A binder for this site on a glyoxalase/fosfomycin resistance/dioxygenase domain-containing protein from Pedobacter had to satisfy two kinds of chemistry at once. Greasy helix and strand surfaces invited burial, while nearby loops mixed acidic and basic groups, so a charge that suited one neighbor could repel the next. All structures and binding effects described here were computed, and none was measured.

The target sequence, possibly one domain of the protein: MSNVIRYASVYIQNETESISFYTQYLKFTFCENVKLGVDEEWWILRKDERAETGIILIKLSTKALSKSTLILHTHDCILAYCRLREAGATELSTPLYSSLGLSFSFYDPNGNKIMLLEERKYNDLEI

The starting nanobody: QVQLVESGGGLVQAGGSLRLSCVVSGSISSDDVMGWYRQAPGKQRELVAAITSEGYTAYVDSVKGRFTISKDNAKKTVYLQMNSLKPEDTADYFCNLDRRRRRRADVWGQGTQVTVSS

In silico complex, binder last:
């Protein structure tokens, strides 16, 4: 038996605005709304119905203000940067090359940080 | 094997221009993406401009309108025309060959220093 990451979660204030952000900019699909008692509500997002992982947007009836960072995979960091800029996304950081690969960040409407990461681990010796 | 050699850096006054060149030796594919990155002391290497296999050019906001990336396929050379230079543009500039579509490691040049005096 092994544990795997099934969902990452972030806190939200407005479900309509937050769902729109994650579906329009990050191309997630809204899958399910779940109520967990009187104080907590979830919106479950996955890339598609077959995806093994996803994101849960959590709304609390109390005013929780904690911010999270999500690190998401992209197949093409430069293209993603350009497309997000064309779509009007703001506060995009400059794409940076690090030991993890090429990445940049921006923010959702709730102040959560989204990092898009393209890992660069290719090996010329295997060709 | 592929090697990249940058040239064209130097010292220039603010408002001035420089043209960087990167000559590719060895085999390249039409699927490869070429770009320019820069690194100032104590900072991470950051994208400046890229030109994709689809012919799409990309620029970071800080250089858009001032810098132009172009290529000459016959000479296997990529250029970065840098106009209206600012002291903030001071950095080592690196040419990059992105071979991810062929699932091969990036190739980097040795870098060329650009220093913009105020």
């Amino acid at each position: 038996m092994s544990n795997v990451i099934r969902y990452a979660s972030v806190y939200i204030q407005n479900e309509t605005e937050s769902i729109s952000f994650y579906t329009q900019y990050l191309k997630f699909t809204f899958c399910e709304n779940v109520k967990l008692g009187v104080d907590e509500e979830w919106w479950i997002l996955r890339k598609d119905e077959r995806a093994e992982t996803g994101i849960i947007l959590i709304k609390l009836s109390t005013k929780a203000l904690s911010k999270s960072t999500l690190i998401l995979h992209t197949h093409d960091c430069i293209l993603a940067y350009c497309r997000l800029r064309e779509a009007g996304a703001t506060e995009l950081s400059t794409p940076l090359y690090s030991s993890l690969g090429l990445s940049f960040s921006f923010y959702d409407p709730n102040g959560n940080k989204i990092m898009l990461l393209e890992e660069r681990k290719y090996n010329d010796l295997e060709i | 094997q592929v090697q990249l050699v940058e040239s064209g850096g130097g010292l220039v006054q603010a408002g001035g221009s420089l043209r960087l060149s990167c000559v590719v030796s060895g085999s390249i594919s039409s699927d490869d993406v070429m770009g320019w990155y820069r690194q100032a002391p104590g900072k991470q290497r950051e994208l400046v401009a890229a030109i994709t296999s689809e012919g799409y050019t990309a620029y970071v906001d800080s250089v858009k309108g001032r810098f132009t990336i172009s290529k000459d396929n016959a000479k296997k050379t990529v250029y970065l025309q840098m106009n209206s230079l600012k002291p903030e543009d001071t950095a080592d500039y690196f040419c990059n060959l992105d071979r991810r579509r062929r699932r091969r490691a990036d190739v980097w040049g040795q870098g060329t220093q650009v220093t913009v005096s105020s």

Residues are numbered sequentially along each chain, not by an antibody scheme. At the start, the nanobody's framework residues Arg45 and Leu47 made backbone hydrogen bonds with target Tyr97 and Pro95. Its CDR2 lay beside the helix bearing target Ile78, and its arginine-rich CDR3 met target Asp76, Glu118, Arg120 and Asp124. Each step altered the working design, the best found up to then, and was compared with it.

The first swap, A105P in CDR3, made the nanobody less likely to bind, by the model. The backbone of Ala105 had hydrogen-bonded to target Asp124, whereas the proline variant could not be placed reliably. Proline lacks an amide hydrogen and restricts the backbone, and either feature may have disturbed the loop.

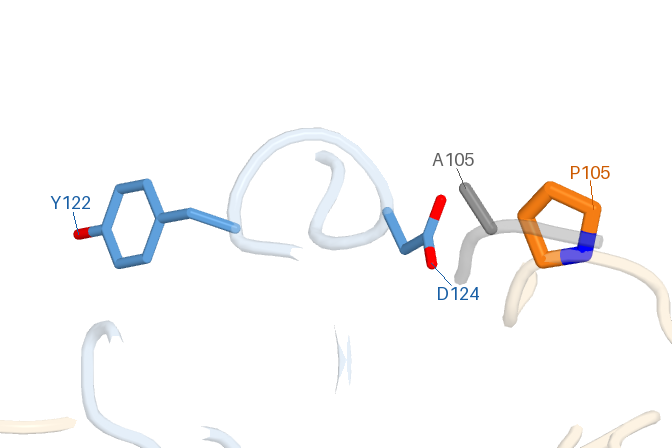
The A105P swap near target Tyr122 and Asp124, with the old side chain gray, the new one orange and target residues blue. These views use one predicted model apiece and draw its polar contacts as dashes; some don't hold up in repeat predictions, and the text doesn't count them.

With E54Q+D98N, predicted binding became more likely. In CDR2, Glu54 had made no lasting contact, but Gln54 rested against target Leu79 and hydrogen-bonded to Arg83. In CDR3, Asp98 had formed a salt bridge with target Arg120 while sitting close to the like charge of Glu118. Asn98 hydrogen-bonded to both, and the backbones of nanobody Arg99 and Arg104 gained bonds to Arg120. A neutral amide both donates and accepts hydrogen bonds, which plausibly suited this pair of opposite charges. Neither swap could be credited alone, and both entered the working design.

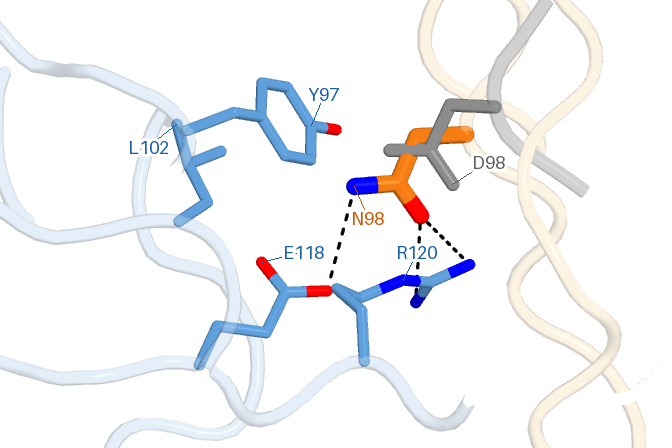
The D98N swap among target Tyr97, Leu102, Glu118 and Arg120.

Y56M, in CDR2, lowered the modelled likelihood of binding. Tyr56 had leaned against target Leu79 and Arg83, and with methionine the pose became uncertain. At this stage the design may have depended on that ring's fit against the helix.

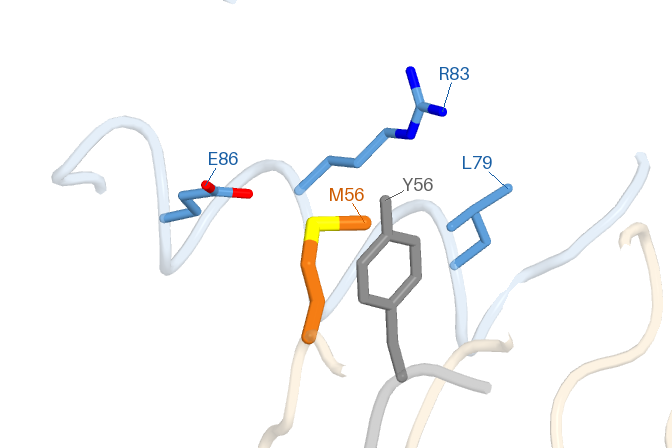
The Y56M swap beside target Leu79, Arg83 and Glu86.

The model also judged R104K, in CDR3, less likely to bind. Arg104 had reached target Arg120 through its backbone, and the lysine variant had no dependable placement. Since lysine keeps both that backbone and the positive charge, the contacts did not explain the loss.

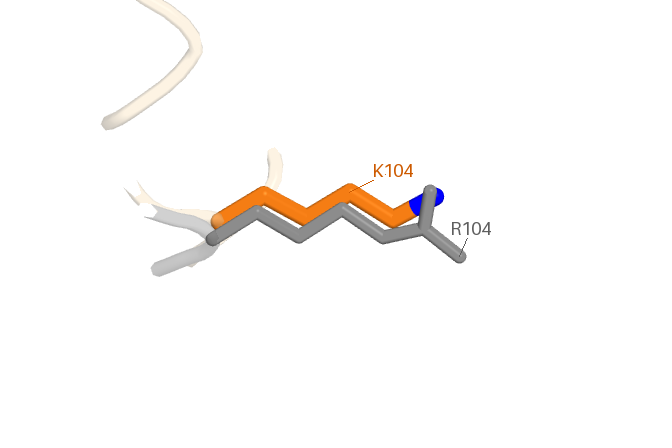
The R104K variant laid onto the earlier design's pose, with no target residue close enough to be drawn.

Y56W left the nanobody far less likely to bind, by the model. No trustworthy pose replaced the one in which Tyr56 met target Leu79 and Arg83. Tryptophan is aromatic too, but its larger ring system may have been hard to accommodate against the helix.

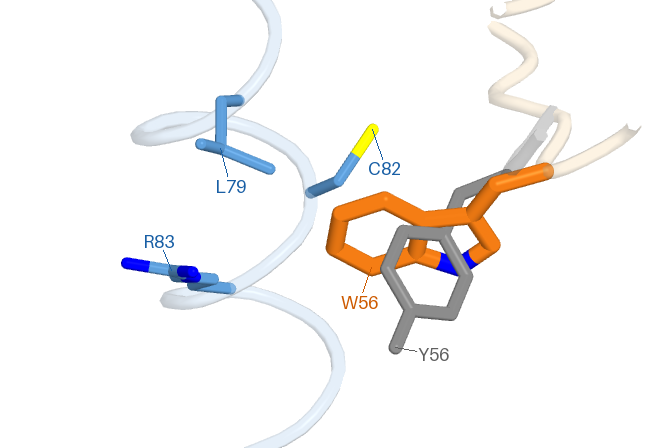
The Y56W swap beside target Leu79, Cys82 and Arg83.

For Y56F+N96T, the predicted chance of binding fell sharply and the pose was unresolved. Phenylalanine removed only the hydroxyl from the ring lying on target Leu79 and Arg83. Threonine put a branched side chain at the base of CDR3, where Asn96 had just grazed target Tyr97. Either swap, or both, could have been responsible.

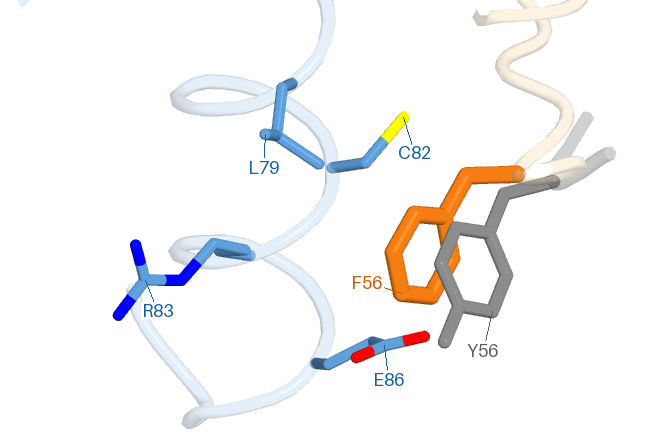
The Y56F swap beside target Leu79, Cys82, Arg83 and Glu86.

R104Y was about as likely to bind as the working design, by the model, and was not kept. The backbone bond from Arg104 to target Arg120 gave way to a glancing contact from Tyr104. Neither that bond nor a positive charge here appeared essential.

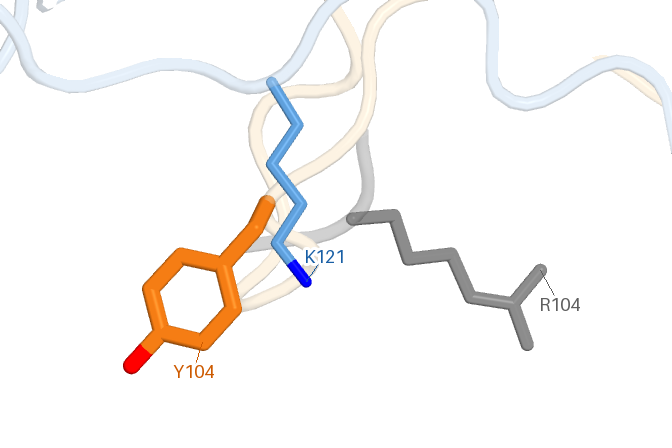
The R104Y swap near target Lys121, with the old binder laid onto the new pose.

Y59N+N98Y made binding much less likely in the model. Tyr59 in CDR2 had made a backbone hydrogen bond to target Arg85, and Asn98 had linked target Glu118 and Arg120. The variant found no convincing pose. A bulky ring may have crowded the polar site that the amide fitted, although the effect of Y59N could not be separated.

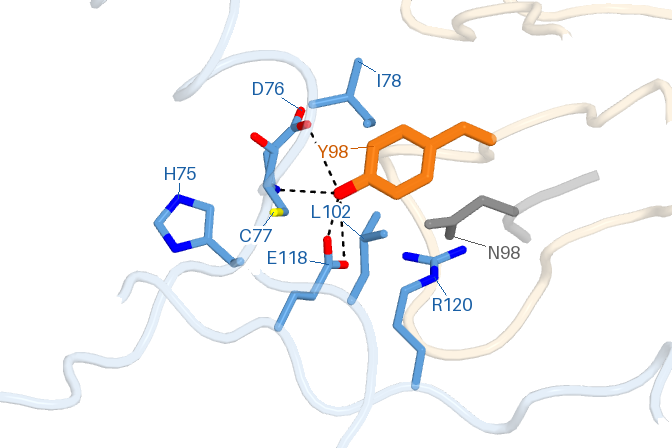
The N98Y swap among target His75, Asp76, Ile78, Leu102, Glu118 and Arg120.

N96M, too, was predicted to be far less likely to bind, and its placement was uncertain. The faint contact between nanobody Asn96 and target Tyr97 hardly explained so large a loss. A compact amide may have helped shape the base of CDR3 in a way that a longer, nonpolar chain could not.

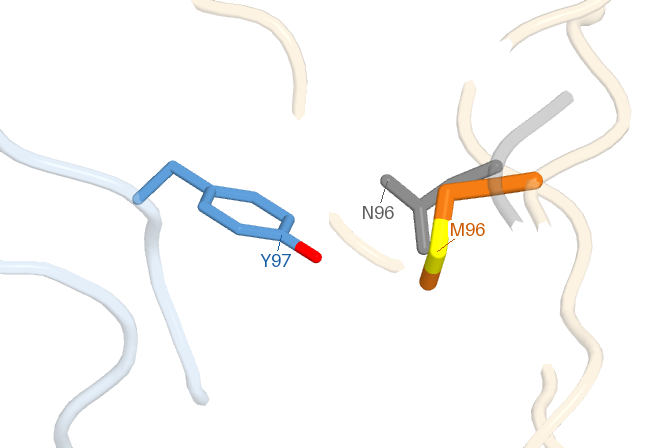
The N96M swap next to target Tyr97.

R100K, in CDR3, was more likely to bind, by the model, and joined the working design. Lysine kept the same contacts as arginine: salt bridges with target Asp76 and Glu118, close packing with Asp76, a hydrogen bond to the His75 backbone, and an unfavorable proximity to Arg120. The gains lay elsewhere, as nanobody Tyr37 met target Leu102, Ala50 met target Ile78, and Asn98 bonded to target Tyr97. The smaller charged tip may have let the surrounding surfaces settle closer.

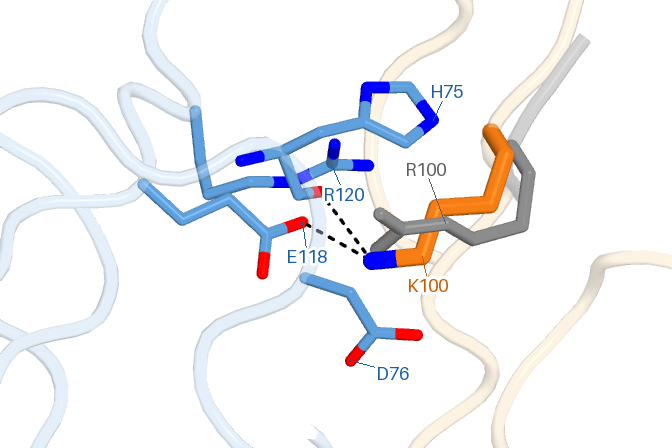
The R100K swap among target His75, Asp76, Glu118 and Arg120.

After N98S, the computed likelihood of binding dropped steeply. Asn98 had hydrogen-bonded to target Tyr97, Glu118 and Arg120, but Ser98 only brushed Glu118. Nanobody Asp61 lost its salt bridge with target Arg85, and Asn96 lost the hydrogen bond and packing it had by then made with target Tyr97. A new contact from nanobody Gln44 to target Leu96 did not compensate. Serine was probably too short to span these polar partners.

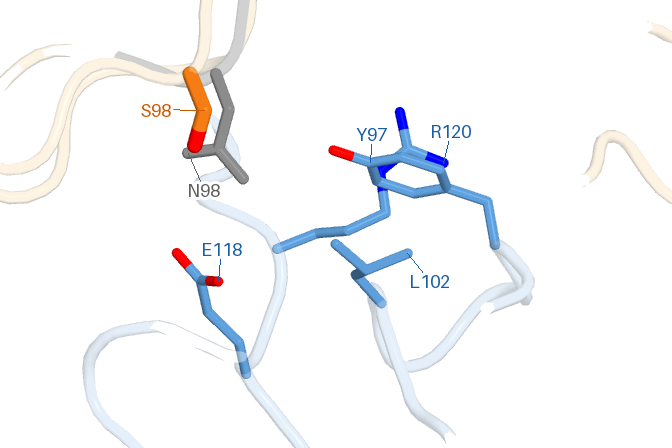
The N98S swap among target Tyr97, Leu102, Glu118 and Arg120.

Y59D raised the modelled chance of binding and was carried forward. Asp59 retained the backbone bond that tyrosine had made to target Arg85. Nanobody Ser53 gained a hydrogen bond to target Asp76 and Gln44 settled against target Leu96, while Ala50 left target Ile78. A negative charge near Arg85 may have helped, though Asp59 formed no salt bridge.

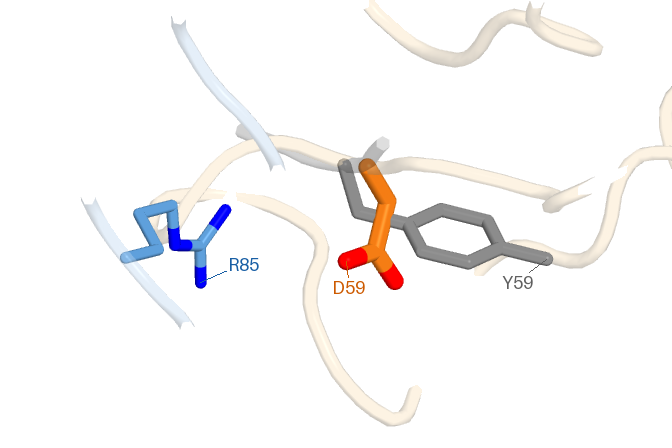
The Y59D swap next to target Arg85.

Tried on this newer working design, R104K left binding about equally likely, by the model, and was not adopted. Lysine preserved the backbone bond to target Arg120. The earlier penalty for this swap therefore seemed to depend on the rest of the design.

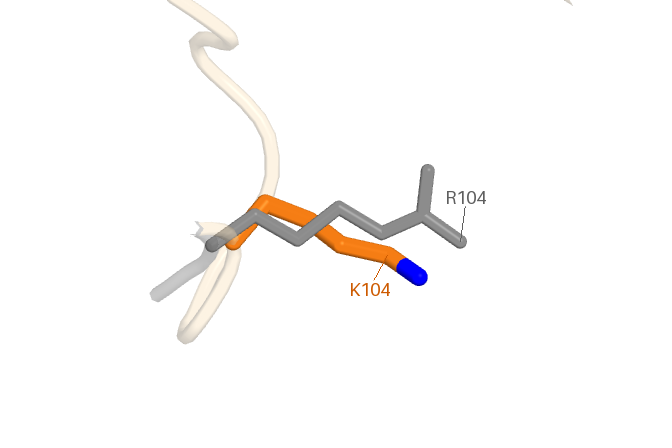
The R104K swap, with no target residue close enough to be drawn.

Y56M+R104K likewise left the predicted likelihood of binding essentially unchanged. Tyr56 had rested on target Leu79, whereas Met56 lay against Cys82, and nanobody Thr52 picked up target Ile78. Lys104 kept only a slight contact with target Arg120. Swaps that had each been harmful earlier were now tolerated together, perhaps because the interface was better supported elsewhere. The working design stayed as it was.

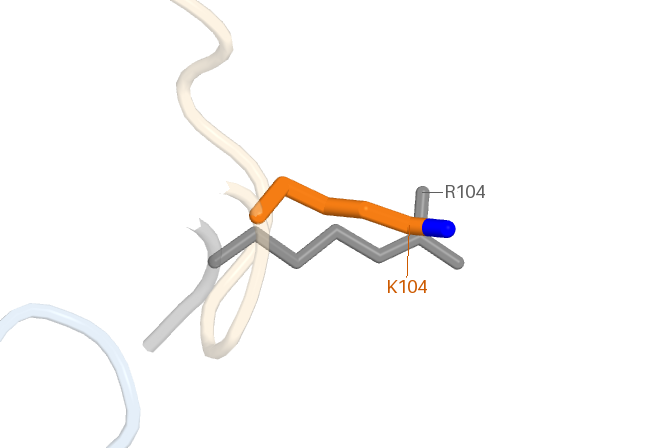
The R104K swap from the Y56M+R104K pair, with no target residue near enough to be drawn.

A105G was neither more nor less likely to bind, by the model, and was set aside. Ala105 by now only skimmed target Arg120 and Asn123, and glycine skimmed Arg120 alone. Nanobody Arg104 lost its backbone bond to Arg120, while Gln44 gained contact with target Ser98. The alanine methyl group apparently contributed little.

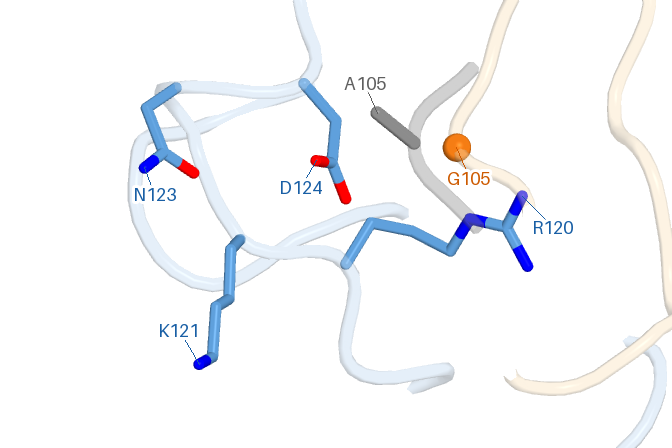
The A105G swap near target Arg120, Lys121, Asn123 and Asp124.

The model rated V33L+K100S far less likely to bind. In CDR1, Val33 had sat against target Ile78, but the longer leucine met Leu79 instead. Ser100 still touched target Asp76 and hydrogen-bonded to Glu118 and Arg120, yet the lysine's salt bridges and its bond to the His75 backbone were gone. Nanobody Leu47 and Asp59 gained contacts with target Tyr81, and Ala58 with Cys82, while Ser53, Gln54 and Asn96 lost contacts with target Asp76, Leu79 and Tyr97, respectively. Losing the charge was a plausible cause, but the leucine may also have shifted the fit.

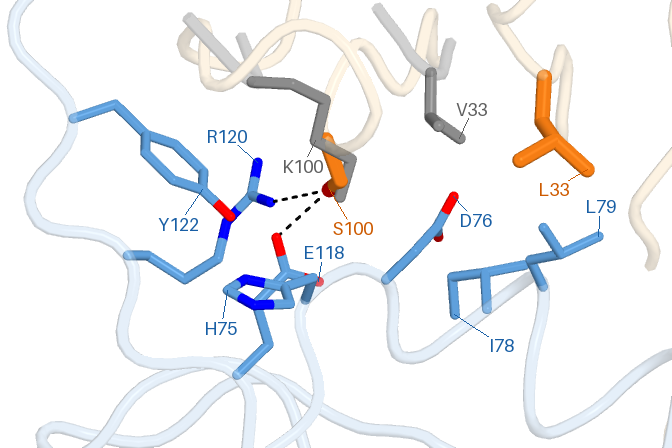
The V33L and K100S swaps among target His75, Asp76, Ile78, Leu79, Glu118 and Arg120.

The best design overall carried E54Q+Y59D+D98N+R100K. By the model, it was far more likely to bind than the starting nanobody, and its interface was predicted with confidence.

Its sequence: QVQLVESGGGLVQAGGSLRLSCVVSGSISSDDVMGWYRQAPGKQRELVAAITSQGYTADVDSVKGRFTISKDNAKKTVYLQMNSLKPEDTADYFCNLNRKRRRRADVWGQGTQVTVSS

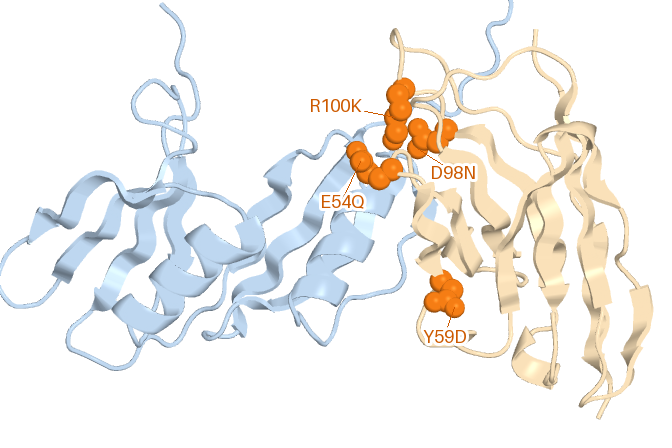
The whole final complex, with the target pale blue, the nanobody pale orange and the side chains that differ from the start as orange spheres.

The predictions favored a binder that paired its backbone with target Pro95 and Tyr97, as Leu47 and Arg45 did, and covered the nonpolar surface. Nanobody Tyr37 and Trp108 lay against target Tyr97, Val33 and Leu47 against Ile78, and Gln54 and Tyr56 against Leu79. Near target Arg85, where nanobody Asp61 made a salt bridge, aspartate was preferred to tyrosine at position 59. In CDR3, the model favored asparagine at 96 for target Tyr97, a neutral amide at 98 to link Tyr97, Glu118 and Arg120, and lysine at 100 for Asp76 and Glu118, with nanobody Asp106 pairing with Arg120.

The predictions argued against serine at nanobody position 98, methionine at 96, tryptophan at 56 and proline at 105. Tyrosine at 98 and an uncharged residue at 100 were also suspect, though each was tried only alongside another swap. Position 104 offered no gain, and tolerance there and at 56 depended on the surrounding design.